# Side-chain preferences of a minibinder against a JAB domain protein

Target, a JAB domain-containing protein from Sphingomonadaceae: MTDFFEMPERWVLPDFIWKQSLEDMALDGAKGCEGVALWLGRHHEGAAVISACVLLRGPGVVKRPNHLSISAGLMNQVTMAALELDLILIGQVHSHSPLASTDLSYPDRYLGITERGYLSLVAPDFAQNPATRLAHCGVHVHEGAAGWRRMAAAEISSRFELPDLTPHAPLVIGGPA

Starting binder, 73 residues: KLSRRAKILYNEAAIYFGAQKEKVFEETGDISQFDNMTLEEFIKLAIKEYEEGKQKIPMPKSAIKRLKKLMEE

Modelled complex:
């Protein structure tokens, strides 16, 4: 068995990227729908350093109250943008309704990206609370053959840094902003 | 240690691996055929099907060609 990616020791998620993710998902949440953001970055000295937030638009993304899907074609556009910027896909966040848990669903666990070190976060309450912190979310990392693991609060606090860096615009892919 | 370009291309392949699992799940309700398949094995299968003209896996020809070149290096 070959694992193409090393497991990061820690993640750097600039606060403005976390805010961009929440704000965009909150727009969908105001309509009673799940939202999503993707994160691009690079590995550097044992860290996965996130440097761009990807927001999805157009017919390639389907946002429903209990369902979220991204077409392979739209994901291909994301990877082409990543190639142009010399970045890799580090992880993602999506939102669940106030009535759902922040665990990964069966489709999330088995039908999405399942590469070692990939992050999949689930934000509660349709991302309606702008003060949502990582500890409020289901924070999951893929461990390759061992599957998905949900991080405990202590692990989240020790492995994530959210520095206050100078913001730049997110990447909007698949349609108009 | 993989180059950044190689990681990006493998990310792309992982997307199509997930898409293939979803297709099989929708058709049969059973993805157990993938339980022990690695991404590398999936890529090799996609390349083989392309070369045989079958191309049932929904990976674009350009992605397959990039991955084939990468794996030959």
């Amino acid at each position: 068995m070959t694992d193409f990616f090393e497991m990061p020791e820690r993640w750097v998620l600039p606060d403005f990227i976390w805010k961009q993710s929440l704000e965009d998902m909150a727009l969908d949440g105001a309509k009673g729908c799940e939202g999503v953001a993707l994160w691009l970055g690079r590995h550097h000295e044992g860290a996965a350093v996130i440097s761009a937030c990807v927001l999805l638009r157009g017919p390639g993304v389907v946002k429903r109250p209990n369902h979220l899907s991204i077409s392979a074609g739209l994901m291909n556009q994301v990877t082409m943008a990543a190639l142009e910027l010399d970045l890799i896909l580090i992880g993602q966040v999506h939102s669940h309704s106030p009535l759902a848990s922040t665990d990964l669903s069966y489709p999330d666990r088995y039908l999405g990206i399942t590469e070692r070190g990939y992050l999949s976060l689930v934000a509660p309450d349709f991302a309606q609370n702008p003060a949502t912190r990582l500890a409020h979310c289901g924070v999951h990392v893929h461990e390759g053959a061992a599957g998905w693991r949900r991080m405990a609060a202590a692990e989240i606090s020790s492995r994530f840094e959210l520095p206050d860096l100078t913001p730049h615009a997110p990447l909007v892919i698949g349609g108009p902003a | 240690k993989l180059s950044r370009r190689a990681k990006i291309l493998y990310n792309e392949a992982a997307i199509y691996f997930g898409a293939q699992k979803e297709k099989v799940f929708e058709e049969t309700g059973d993805i157990s055929q993938f339980d022990n398949m690695t991404l590398e094995e999936f890529i090799k299968l996609a390349i083989k099907e392309y070369e045989e003209g079958k191309q049932k896996i929904p990976m674009p020809k350009s992605a397959i060609k990039r991955l084939k070149k990468l794996m030959e290096e």

The site on the target comprised its N-terminal loop (M1 to E6), a helical face from A72 to L83, the neighboring R42, H43 and D86 to L89, and a stretch from Y106 to E115. The binder laid its first helix across this surface, while its second helix met the target's F4.

All structures and changes in binding came from computational prediction, and none was measured in the laboratory. Each candidate was built on and compared with the reference, the best design up to that point.

## The binder's first helix and its loops

M37->L left computed binding essentially unchanged. Neither side chain at this binder loop position made lasting contact with the target, and the starting design remained the reference.

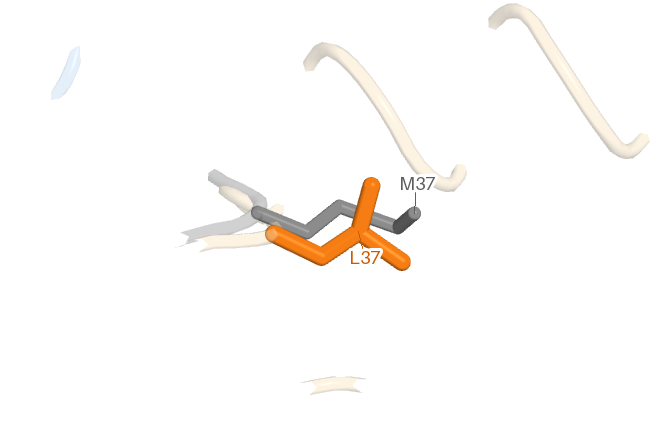
M37->L, with no target residue near enough to draw; close-ups show the old side chain in gray, the new in orange and target residues in blue. The close-ups each come from a single predicted structure, whose polar contacts are dashed; some don't hold up in repeat predictions, and the text doesn't count them.

Y16->F was also predicted to be neutral and was not kept. Both rings, projecting from the first helix, lay against the target's A72 and N76, suggesting that the hydroxyl added little at this stage.

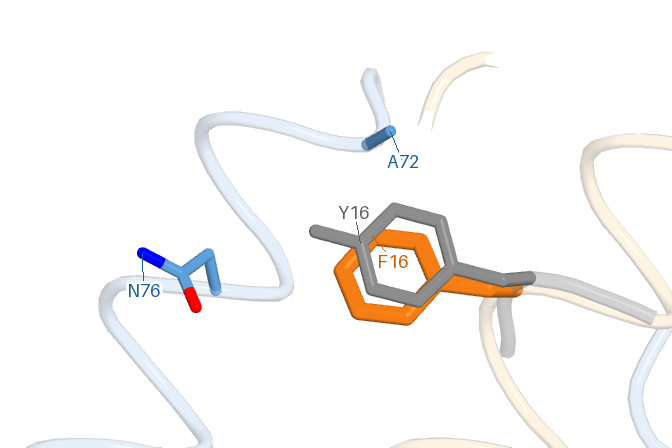
Y16->F beside target A72 and N76.

L2->I/F25->V was predicted to diminish binding. In the reference, the binder's L2 rested on target F4, and its F25 covered target Y106 and L111. Valine offers much less nonpolar surface than phenylalanine, but the candidate could not be placed reliably on the target, so neither substitution could be singled out.

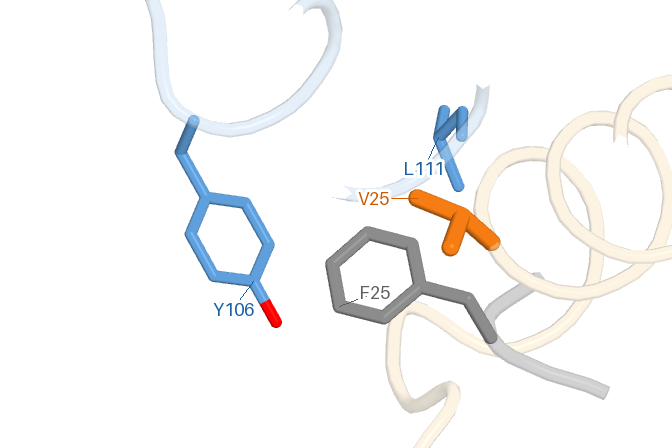
F25->V with target Y106 and L111.

With I8->M/I15->V/T38->D, computed binding went up, and all three substitutions entered the reference. The binder's M8 kept isoleucine's contacts with target L83, D86 and I88 but not L87, while its N11 gained contact with I88. V15, a helix position facing target M75, stayed on that residue but drew away from I113. In the loop, D38 touched target M1 as threonine had. A flexible methionine and a smaller valine may have let the helix settle better, although their contributions were not separated.

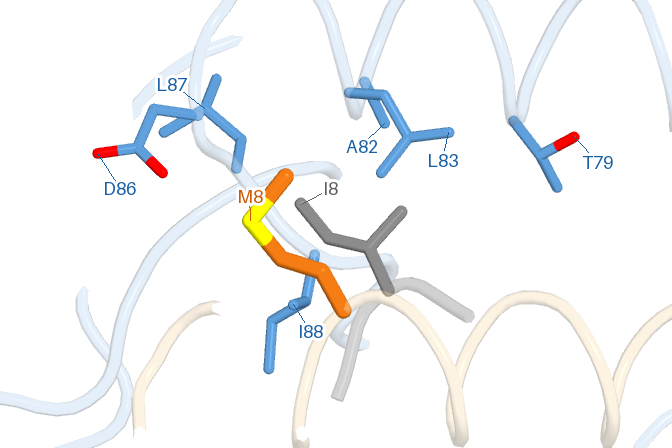
I8->M among target L83, D86, L87 and I88.

P58->I gave a predicted gain and was carried forward. Both residues only grazed target A72 from a binder loop, so the contacts did not explain the improvement.

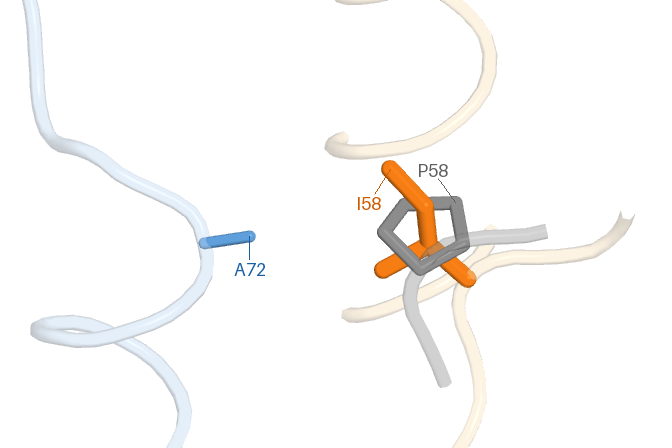
P58->I near target A72.

## The H43 and I88 patch and the L111 loop

K7->E was predicted to boost binding and joined the reference. Lysine at this first-helix position had only brushed target F5, H43 and I88, whereas glutamate hydrogen-bonded to H43 and lay against I88. A carboxylate can accept a hydrogen bond from histidine while the carbons behind it cover a nonpolar neighbor, which probably accounted for the gain.

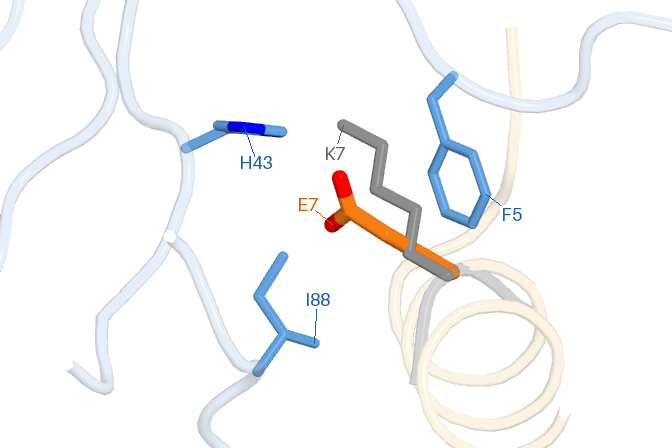
K7->E with target F5, H43 and I88.

G18->S made no appreciable difference to computed binding, and glycine was retained. In the middle of the first helix, glycine had scarcely reached target L111 and G112. Serine hydrogen-bonded to the L111 backbone and touched G112 and I113, so a small side chain evidently fitted, although its new contacts brought no net benefit.

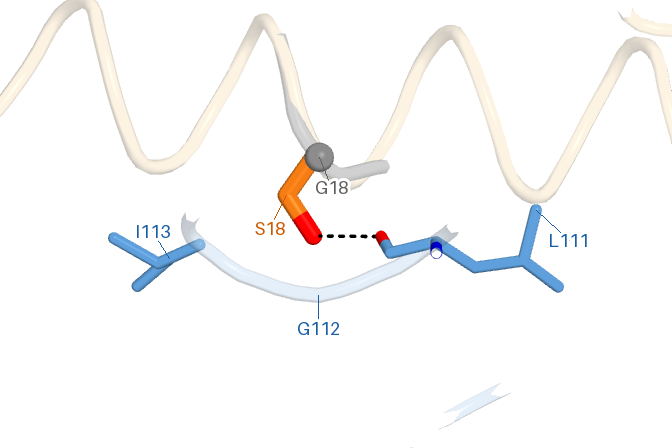
G18->S against target L111, G112 and I113.

N11->S/E22->P/R66->M was expected to be a weaker binder. The binder's N11 had hydrogen-bonded to the backbone of target L89; the shorter serine lost that bond, touching F5 and I88. P22 contacted target L111, but proline lacks the backbone NH that supports a helix. M66, in the third helix, gave up arginine's marginal contact with target L83. The binder's V15 and Y16 also lost their hold on target T79, and its F25 left Y106. Either the missing bond or a distorted helix could have been responsible.

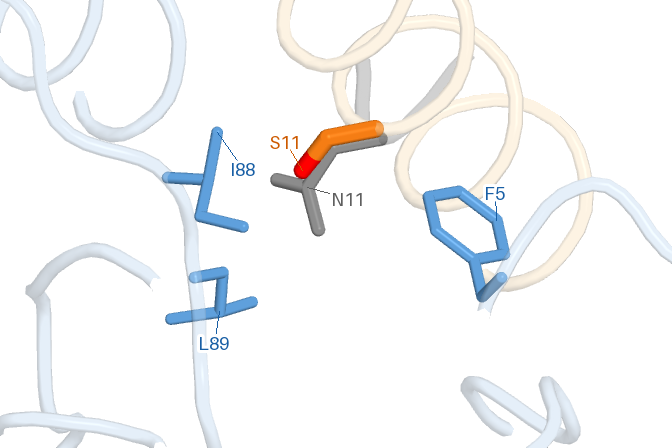
N11->S beside target F5, I88 and L89.

E7->D/E22->D/I31->Y produced a large predicted loss. Aspartate is one carbon shorter than glutamate, and D7 no longer made the hydrogen bond to target H43. D22 bonded to the backbone of target G112, and Y31, in a binder loop, met L111 as isoleucine had. The contacts with target T79 and Y106 again disappeared. The result was consistent with a need for glutamate's reach at position 7, without isolating it.

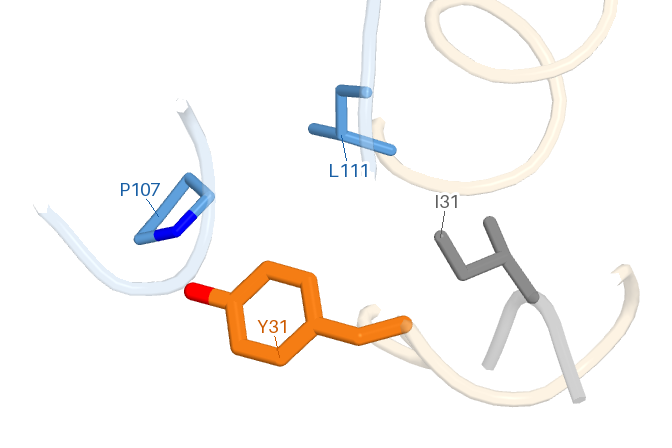
I31->Y near target P107 and L111, with the old binder overlaid on the new pose.

G18->L sent computed binding sharply down. Leucine pressed against target G112 and I113, while the binder's A14, V15 and Y16 lost contacts with target E115, T79 and N76, respectively. Since serine had been tolerated, the larger side chain probably wedged the helix away from the surface.

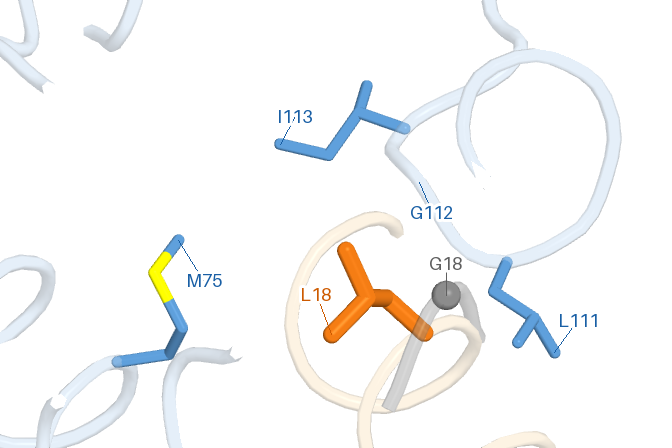
G18->L with target M75, L111, G112 and I113.

## The polar groups around E115 and the helical face

A14->N/K21->R was expected to be a stronger binder and became the reference. Both positions lay on the first helix. Alanine had simply touched target E115, whereas asparagine also hydrogen-bonded to it. Arginine kept lysine's hydrogen bond to target T114 and added bonds to the backbone of Y110 and G112. Its guanidinium group can donate in several directions, which suits a loop with exposed carbonyls. Either substitution, or both, could have supplied the gain.

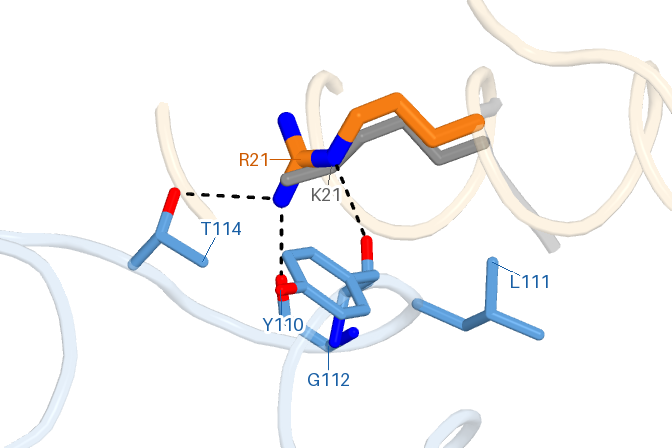
K21->R with target Y110, L111, G112 and T114.

K1->R/E12->N was predicted to bind about as well as the reference and was set aside. At the binder's N-terminus, arginine lost lysine's salt bridge to target E6. On the helix, N12 rested on target T79 just as glutamate had. Unless the effects cancelled, neither the salt bridge nor the charge at position 12 mattered much.

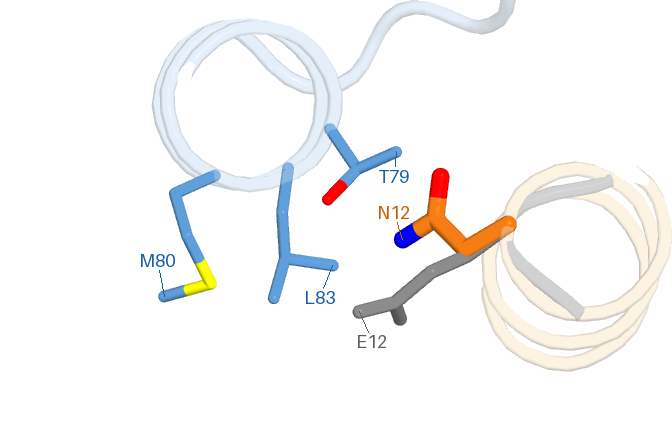
E12->N facing target T79, M80 and L83.

## The N-terminal loop and the flanks of the site

Y10->V/G18->M/D38->L was predicted to diminish binding greatly. V10 still touched target F4 and F5, but without tyrosine's ring. M18 reached target M75 and G112, again putting bulk where glycine had been. The binder's D38 had contacted target M1 and hydrogen-bonded to the T2 backbone, whereas L38 lay against G144 and A145. The binder's E7 and M8 also left target I88. These changes suggested a shifted pose, to which any of the substitutions might have contributed.

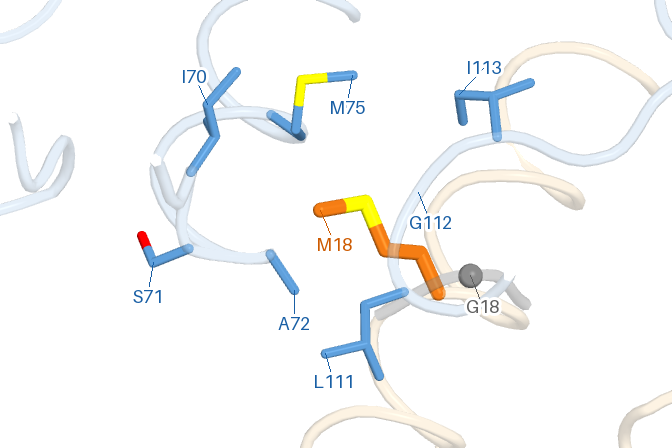
G18->M near target M75, L111, G112 and I113.

G18->N also caused a large predicted loss. Asparagine hydrogen-bonded to the backbone of target G112 and touched I113, but the binder's E7 lost packing against target F5 and H43. Polar asparagine thus fared like nonpolar leucine, pointing to size as the likely constraint.

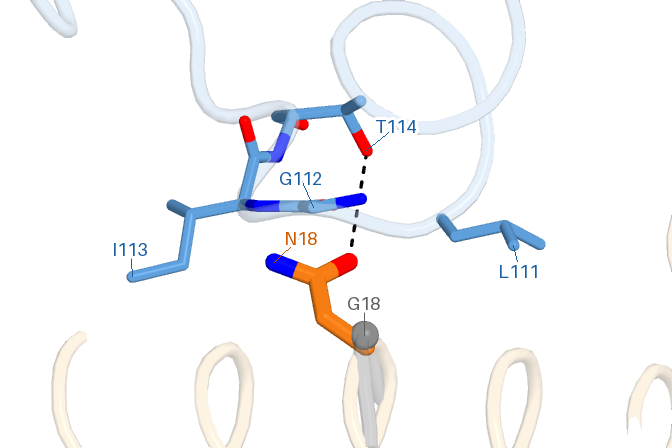
G18->N beside target L111, G112, I113 and T114.

With F25->L, computed binding went down. Leucine kept the contact with target L111 but lost Y106. In line with the earlier candidate containing valine, this suggested that a broad ring was needed here to span both target residues.

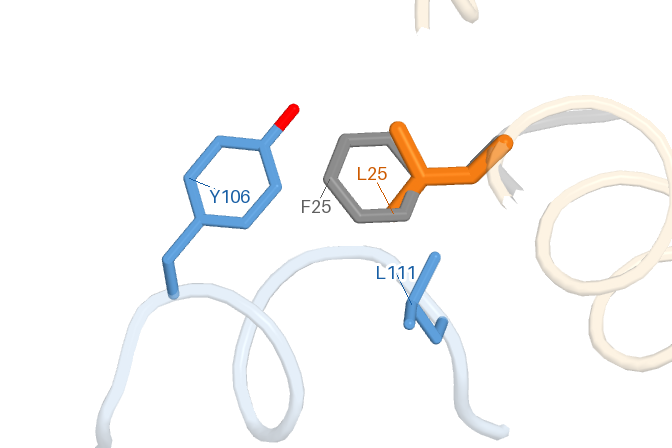
F25->L with target Y106 and L111.

Y10->R was expected to be a much weaker binder. Arginine remained against target F4 and F5, but the binder's L2 and L39 both lost contact with F4. Tyrosine probably anchored a nonpolar cluster around these phenylalanines, a role for which a flexible, charged side chain was poorly suited.

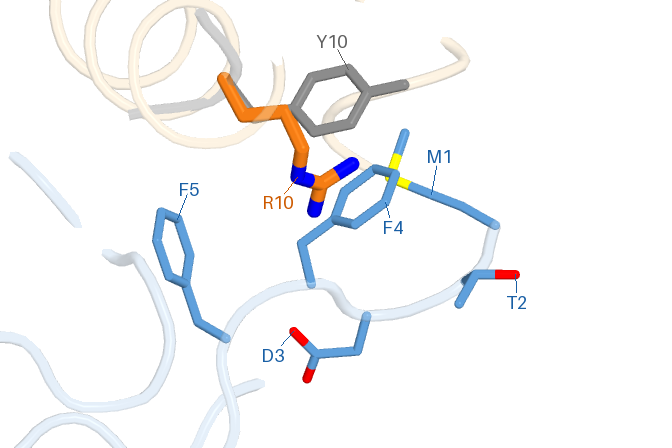
Y10->R against target residues M1 to F5.

R4->W/E22->V/I58->W sharply diminished predicted binding. W4, near the start of the first helix, removed a like-charge pairing with target R42 and touched both R42 and D86. V22 stayed on target L111, and W58 reached A72 and N76, while the binder's L2 and E7 lost F5. Bulky tryptophans or valine's low helix propensity may have outweighed the relief of repulsion, but the contacts did not identify a cause.

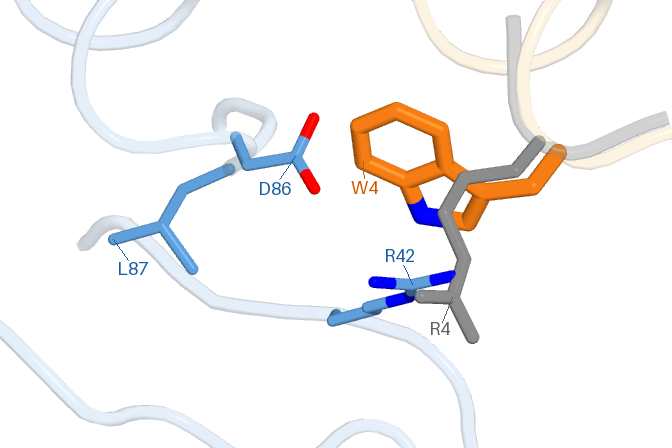
R4->W beside target R42, D86 and L87.

## The interface as a whole

The best design combined I8->M/I15->V/T38->D, P58->I, K7->E and A14->N/K21->R. It was predicted to bind far more strongly than the starting design, with a confidently modelled interface.

Final binder: KLSRRAEMLYNEANVYFGAQREKVFEETGDISQFDNMDLEEFIKLAIKEYEEGKQKIIMPKSAIKRLKKLMEE

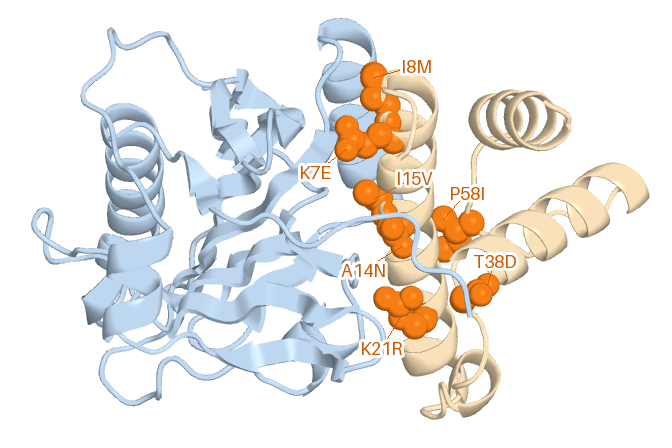
The final complex, with the target in pale blue, the binder in pale orange and side chains that differ from the start as orange spheres.

The predictions favored an aromatic residue toward each end of the binder's first helix: Y10 on target F4 and F5, supported by binder L2 and L39, and F25 across target Y106 and L111. Between them, the nonpolar M8 and V15 covered target L83 and I88, and M75 and I113, respectively. At position 16, either tyrosine or phenylalanine served when the two were compared. Isoleucine was preferred to proline at position 58, for reasons that remained unclear.

The favored polar residues were those able to reach a specific target partner: E7 for H43, N11 for the L89 backbone, N14 for E115, R21 for T114 and the Y110 and G112 backbone, and D38 for the T2 backbone. Of these, only E7 was supported by a single substitution.

The predictions argued against anything larger than serine at binder position 18, and against replacing the rings at 10 and 25. Combined substitutions gave less certain warnings about shorter side chains at 7 and 11, proline at 22, and tryptophan at 4 and 58. Added contacts did not in themselves improve computed binding, and the target appeared to favor side chains that reached their partners without displacing the helix.